# Substitutions in a nanobody designed against a PucR helix-turn-helix protein

The starting design was a 116-residue nanobody modelled against a PucR C-terminal helix-turn-helix domain-containing protein from an unclassified Streptomyces. All structures and binding effects described here were predicted by computer, and none was measured.

Target: MCAARQRLFAALTSEETFQRCDLEHLAAAARWPLPQSVQAVVSRDIRASIHVPNGCRVLRQVSMDRVRVLVAESESGPGRNAATALGPAFCGSPAVVGPNVPLALAGMSLRWAEHVLTELGRTAQGVHHAVDHPAGWILAHNRKVAESLAAALLEPLDACTPLRREQLEATLLAWLQWRAAPEVARALNVHPQTVRYRMRRLHALLGQALSDPDTCLALELALRSRCFPQLPHAPR

Starting nanobody, numbered sequentially rather than by an antibody scheme: QLQLVESGGGLVQAGGSLRLSCTASGSTIAMGWFRQGPGKEREFVAYIVWINGETYYADSVKGRFTISRDNAKNTLYLQMNSLKSEDTAVYYCAAVSFRRNGQFVWGKGTRVTVSS

Backbone model:
Amino acid sequence: MCAARQRLFAALTSEETFQRCDLEHLAAAARWPLPQSVQAVVSRDIRASIHVPNGCRVLRQVSMDRVRVLVAESESGPGRNAATALGPAFCGSPAVVGPNVPLALAGMSLRWAEHVLTELGRTAQGVHHAVDHPAGWILAHNRKVAESLAAALLEPLDACTPLRREQLEATLLAWLQWRAAPEVARALNVHPQTVRYRMRRLHALLGQALSDPDTCLALELALRSRCFPQLPHAPR
Amino acid sequence: QLQLVESGGGLVQAGGSLRLSCTASGSTIAMGWFRQGPGKEREFVAYIVWINGETYYADSVKGRFTISRDNAKNTLYLQMNSLKSEDTAVYYCAAVSFRRNGQFVWGKGTRVTVSS
Repeated sequence: MCAARQRLFAALTSEETFQRCDLEHLAAAARWPLPQSVQAVVSRDIRASIHVPNGCRVLRQVSMDRVRVLVAESESGPGRNAATALGPAFCGSPAVVGPNVPLALAGMSLRWAEHVLTELGRTAQGVHHAVDHPAGWILAHNRKVAESLAAALLEPLDACTPLRREQLEATLLAWLQWRAAPEVARALNVHPQTVRYRMRRLHALLGQALSDPDTCLALELALRSRCFPQLPHAPR
Repeated sequence: QLQLVESGGGLVQAGGSLRLSCTASGSTIAMGWFRQGPGKEREFVAYIVWINGETYYADSVKGRFTISRDNAKNTLYLQMNSLKSEDTAVYYCAAVSFRRNGQFVWGKGTRVTVSS
């Protein structure tokens, strides 16, 4: 049952098209009938106890750092709030609700919600709707292009250790937002002198790219597309 | 509020063709078609993601139906070829909009009848 539901979840949210007969086999094994439409919900609260609203079905996936849910609602009309109603189950962590989409687009709803969740800082609370965060859905729809952009623009960081790279990328993303060492330091919970040191390293690695507004926009898009590891103190 | 207006339905002989149109009153994330045949539940037909043009088709219509768009007119098309009697249905345009909760918007539908 659990493995069958995980396979169904993966197939429904894949970027690749699955044939209907294959999906129906997976749905039968999972005992989760295929709906006409779904809405994604994501949160960092992996211990949430989800109470399924009447007239709804949920399909969920839990990983190390997040829970992902597909909510199927009846097509009974306006006021489709079941996905939003799951928000209170995610105590102390924000929940992001993706758009309500035809089943074939479940992956879009999920990816958009995940990008928005990644962008939310530790001060975010409650339920957020991905439609209120348009940068996230642009990235969700252009994932392969965004990943290629990130590889090209961040290539100078490839020689860094994974830890150093993570630190430099997090610092760069915060700097693109705040442009001031004290604000970046507060966002990352480090000393301002650490930020100044990392920014000197970033200027040495990226050069004039950090002085060009169009390149800075491209860098921000690239950094957001990498689905950064959860930064416990990143502001939003 | 986002409004969808369908047109192009009608009576057609089996093996024939028909083109449906749907005009949206505003920007959408994705648009597409569902259909509801006599005594059946509403089923997915085809969708296009507006920003990047990716298309998705139900298996029952692949190779026979083509979804396309005209961005300047905010208009969605469904070209239906090699029509069969089982394609008889009310066809509904549907859109995912930028609005919160309940963003999945339906048109009023257009009837397609395929006679043998």

The nanobody lay across two largely hydrophobic patches. Its F34, F44, Y47, Y56, V96 and F104 covered the target loop from N100 to L105, while its I29, V49, I51 and F98 met a surface including target W112, W137 and H141. Binder R100 formed a salt bridge with target D132. This design was the first baseline against which variants were judged.

## 1. N101→I

The N101→I variant showed sharply reduced predicted binding. Binder N101 had only grazed target Q39, N81 and T84, and with isoleucine the nanobody could not be placed reliably. A branched hydrocarbon may have suited these polar neighbours poorly.

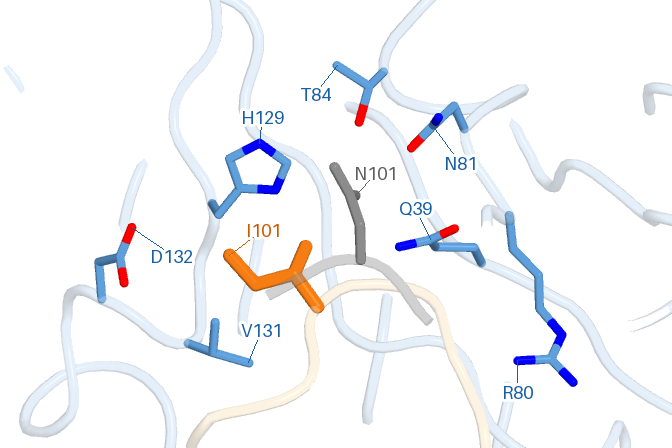
N101→I overlaid on the earlier pose, with the old side chain gray, the new one orange, and target residues including Q39, N81 and T84 blue. In every panel, a dashed line is a polar contact in that particular model; the text follows the consensus of the predictions, so the two can differ.

## 2. V49→S, I51→N and V96→W

Together, these substitutions greatly lowered predicted affinity. Binder V49 had rested on target H141, I51 on target W137 and H141, and V96 on target V101. No dependable complex emerged. Making two hydrophobic contacts polar or adding a bulky indole could each have been responsible.

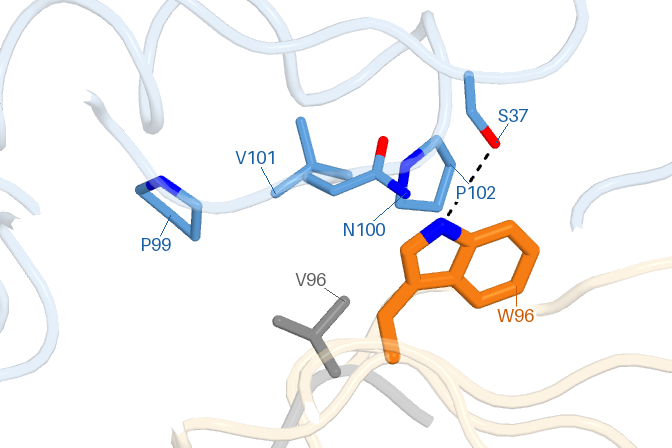
V96→W with target P99, N100 and V101.

## 3. V96→Y

Carrying V96→Y, the nanobody was predicted to bind far worse than the baseline. Valine had sat against target V101, whereas tyrosine left the binding mode uncertain. The space beside this loop was probably too tight for a large ring.

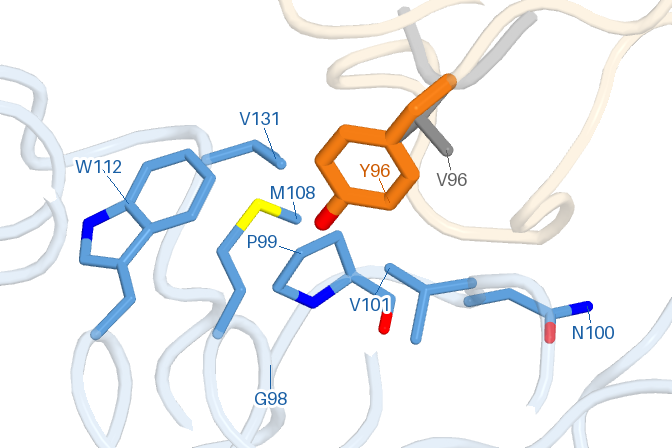
V96→Y overlaid on the earlier pose, near target P99, V101 and W112.

## 4. S97→W

The computed verdict on S97→W was neutral for binding. Both side chains merely brushed target V131, suggesting that the added bulk lay mostly outside the interface. Binder N101 gained a contact with target H129, but the substitution was not kept.

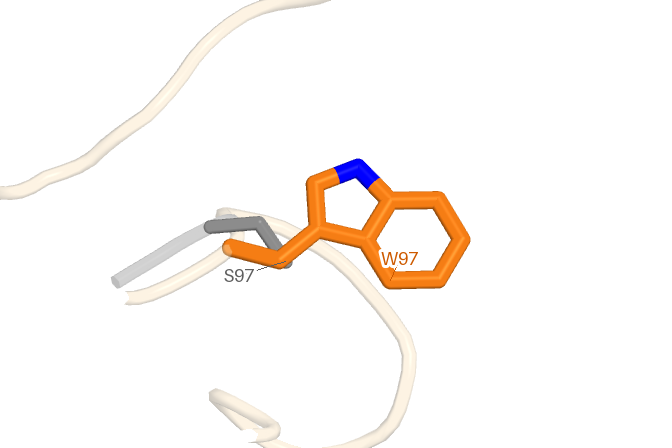
S97→W, with no target residue near enough to draw.

## 5. N101→G

Under N101→G, predicted affinity went up. In place of asparagine's glancing contacts, the glycine backbone hydrogen-bonded to target H129, perhaps because losing the side chain allowed a closer approach. The gain came although binder F34, F44 and V49 lost contacts and binder E41 neared the like-charged target E75. This variant became the baseline.

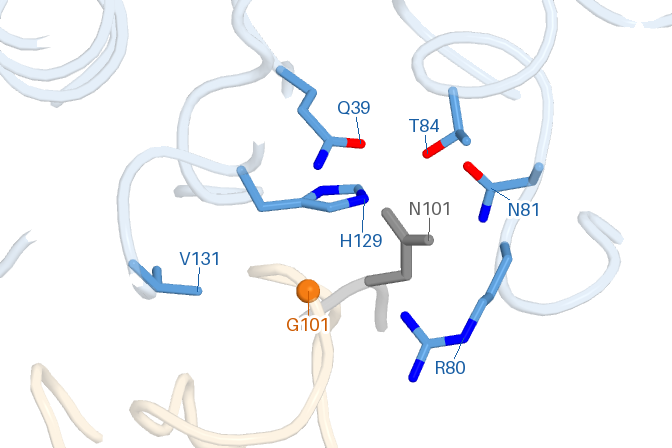
N101→G with target Q39, N81 and H129.

## 6. R100→K

The R100→K variant showed essentially unchanged predicted binding. Despite its salt bridge in the starting design, binder R100 had no persistent target contact in this baseline, and lysine found none either. Arginine stayed.

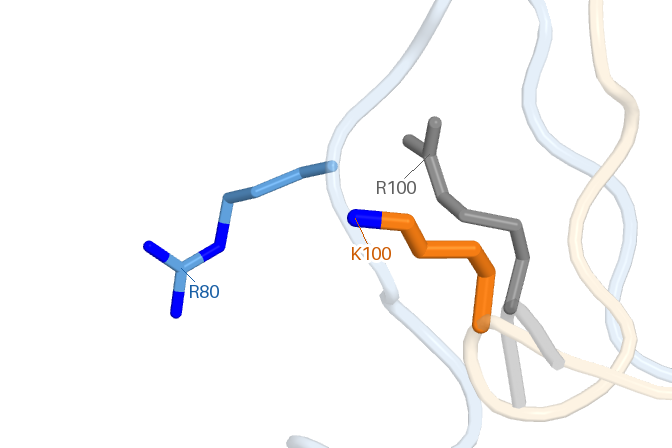
R100→K with target R80.

## 7. Y47→D

Y47→D lowered predicted affinity steeply. The tyrosine had lain against target P102, and the aspartate variant had no well-defined placement. Aromatic rings stack well on proline, an interaction that a short, charged side chain presumably could not replace.

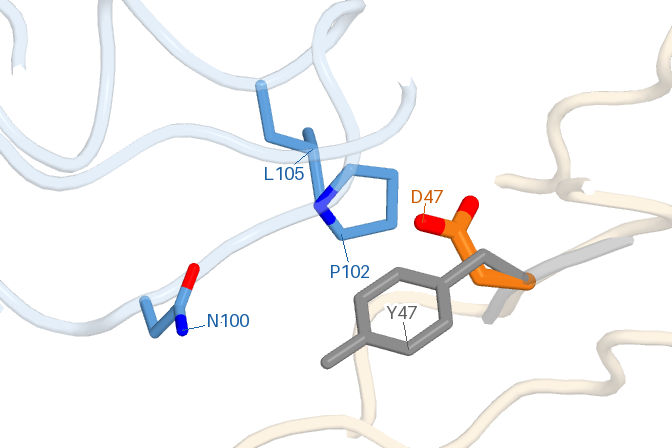
Y47→D overlaid on the earlier pose, near target N100, P102 and L105.

## 8. S97→L, R100→D and G101→Y

With these three substitutions, the nanobody was expected to bind much worse than the baseline, and its position became uncertain. Binder S97 and R100 had made little contact, but G101 had supplied the hydrogen bond to target H129. Tyrosine may have obstructed that approach, or aspartate may have repelled target D132; the effects could not be separated.

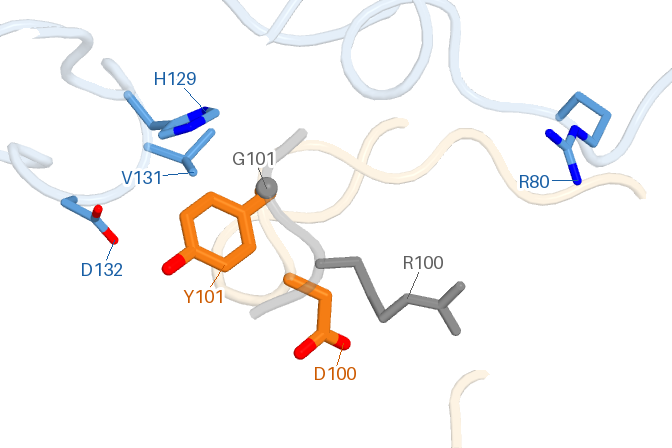
G101→Y and R100→D with target R80, H129, V131 and D132.

## 9. I51→A, Y56→V and S97→D

This combination was computed to be strongly destabilizing for binding. Binder I51 had contacted target W137, Y56 had covered target A104 and L105, and S97 had skimmed target V131. No convincing arrangement remained, possibly because two packing side chains shrank while a charge appeared near a hydrophobic residue.

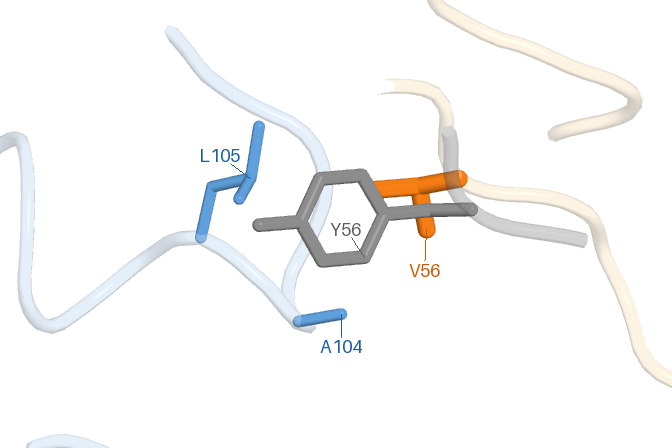
Y56→V with target A104 and L105.

## 10. R99→G

Under R99→G, modelled affinity rose. Arginine had made no lasting target contact, whereas the glycine backbone hydrogen-bonded to target D132. Binder G101 also gained a backbone hydrogen bond to target Q39, though binder V49 lost contact with target L105 and binder F104 with target P102. Added flexibility plausibly helped the loop settle. G99 joined G101 in the baseline.

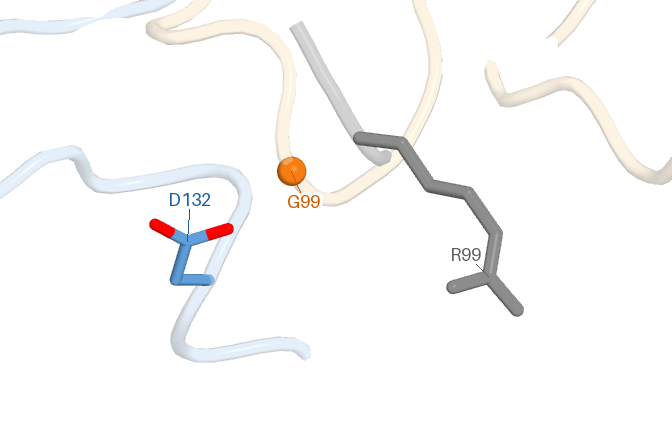
R99→G with target D132.

## 11. V49→I, V96→L and G99→R

This variant showed greatly reduced predicted binding and could not be positioned with confidence. Binder V49 had touched target M108 and H141, while V96 had only just reached target P99, N100 and V131. Restoring arginine undid the previous substitution, with its hydrogen bond to target D132, making it a reasonable but unproven suspect.

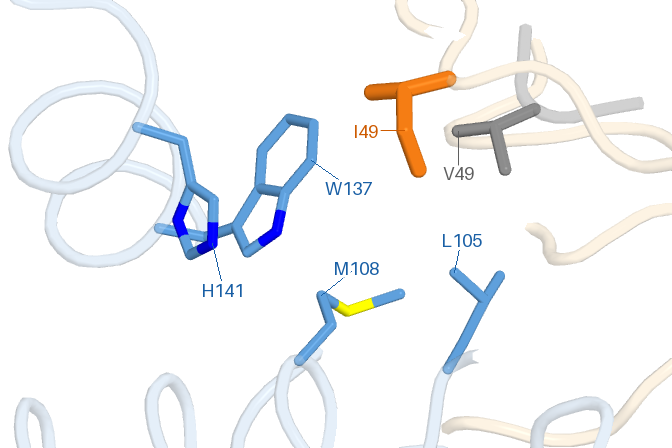
V49→I with target L105, M108, W137 and H141.

## 12. V49→I

On its own, V49→I raised predicted affinity and was carried forward. Isoleucine kept the contact with target H141, though not with target M108. Binder N52 regained a hydrogen bond to the backbone of target H141, and binder W106 met target P78, so the extra carbon may have adjusted how the nanobody sat. V49→I alone therefore did not explain the preceding loss.

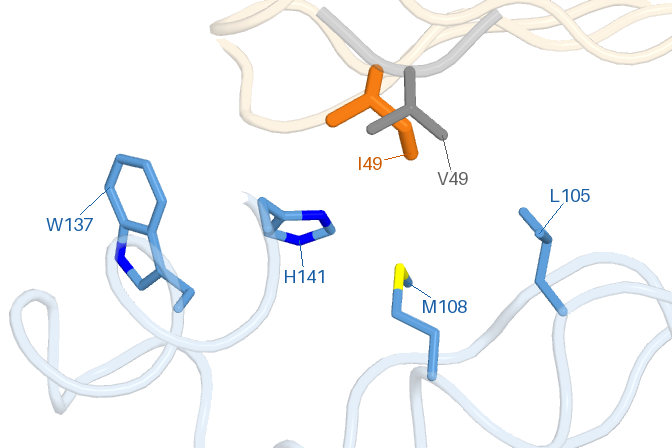
V49→I beside target L105, M108, W137 and H141.

## 13. N52→D, V96→L and S97→A

Carrying these substitutions, the nanobody was predicted to bind better than the baseline, and all three were kept. Binder D52 hydrogen-bonded to target H141, whose backbone asparagine had engaged. Binder L96 settled on target P99, which valine had scarcely reached, while A97, like serine, only grazed target V131.

Elsewhere, binder E41, I49 and F98 gained contacts with target E75, W137 and W112, respectively. Binder I29 and F98 left target V131, and binder I51 left target W137. No single substitution could be credited.

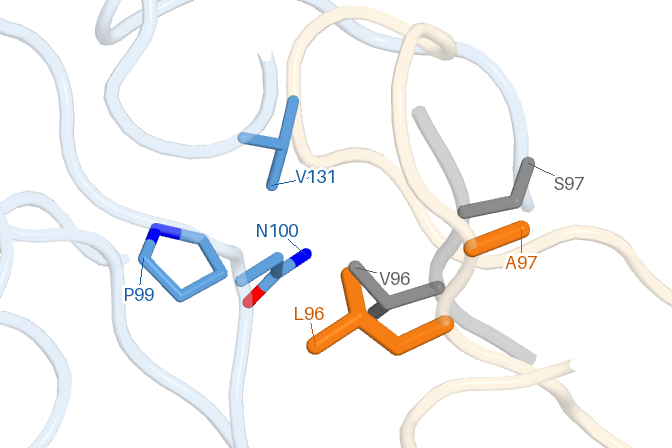
V96→L and S97→A with target P99, N100 and V131.

## 14. Y47→D

In this background, the computed verdict on Y47→D was again strongly destabilizing. Tyrosine had covered target P102 and L105, and with aspartate no reliable complex was found. The intervening gains apparently could not compensate, so Y47 stayed.

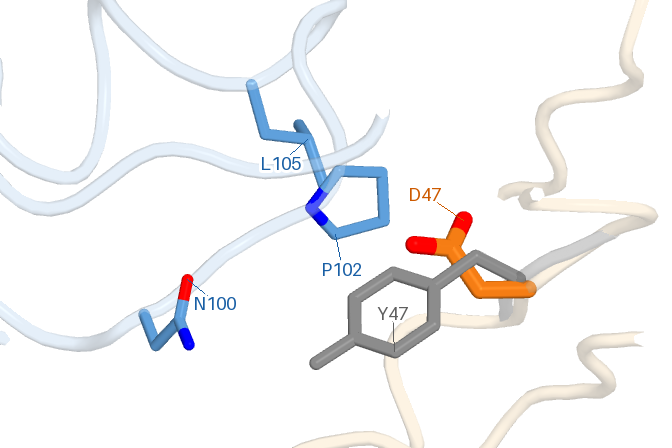
Y47→D overlaid on the earlier pose, beside target N100, P102 and L105.

## The resulting design and what the predictions favor

Variant 13 was the best overall, combining V49→I, N52→D, V96→L, S97→A, R99→G and N101→G. Its predicted binding was far better than that of the starting design, with moderate confidence in the modelled interface.

Final nanobody: QLQLVESGGGLVQAGGSLRLSCTASGSTIAMGWFRQGPGKEREFVAYIIWIDGETYYADSVKGRFTISRDNAKNTLYLQMNSLKSEDTAVYYCAALAFGRGGQFVWGKGTRVTVSS

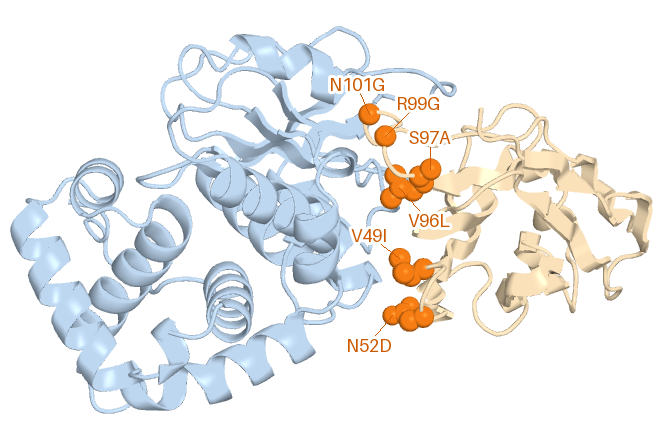
The final complex, with the target pale blue, the binder pale orange, and side chains that differ from the start as orange spheres.

The predictions favored hydrophobic coverage of both patches. Aromatic binder residues F44, Y47, Y56 and F104, with aliphatic L96, covered the target loop from P99 to L105. Binder I29, I49 and F98 covered target W112, W137 and H141, with binder D52 adding a hydrogen bond to that histidine.

They also favored glycine at binder positions 99 and 101, in a loop that made polar contacts: G101 with target H129, G102 with target N100, and Q103 with target Q39 and N81. Binder positions 97 and 100 tolerated the single substitutions tried. The clearest things to avoid, by these predictions, were aspartate in place of binder Y47, a large aromatic ring at 96 and a bulky side chain at 101.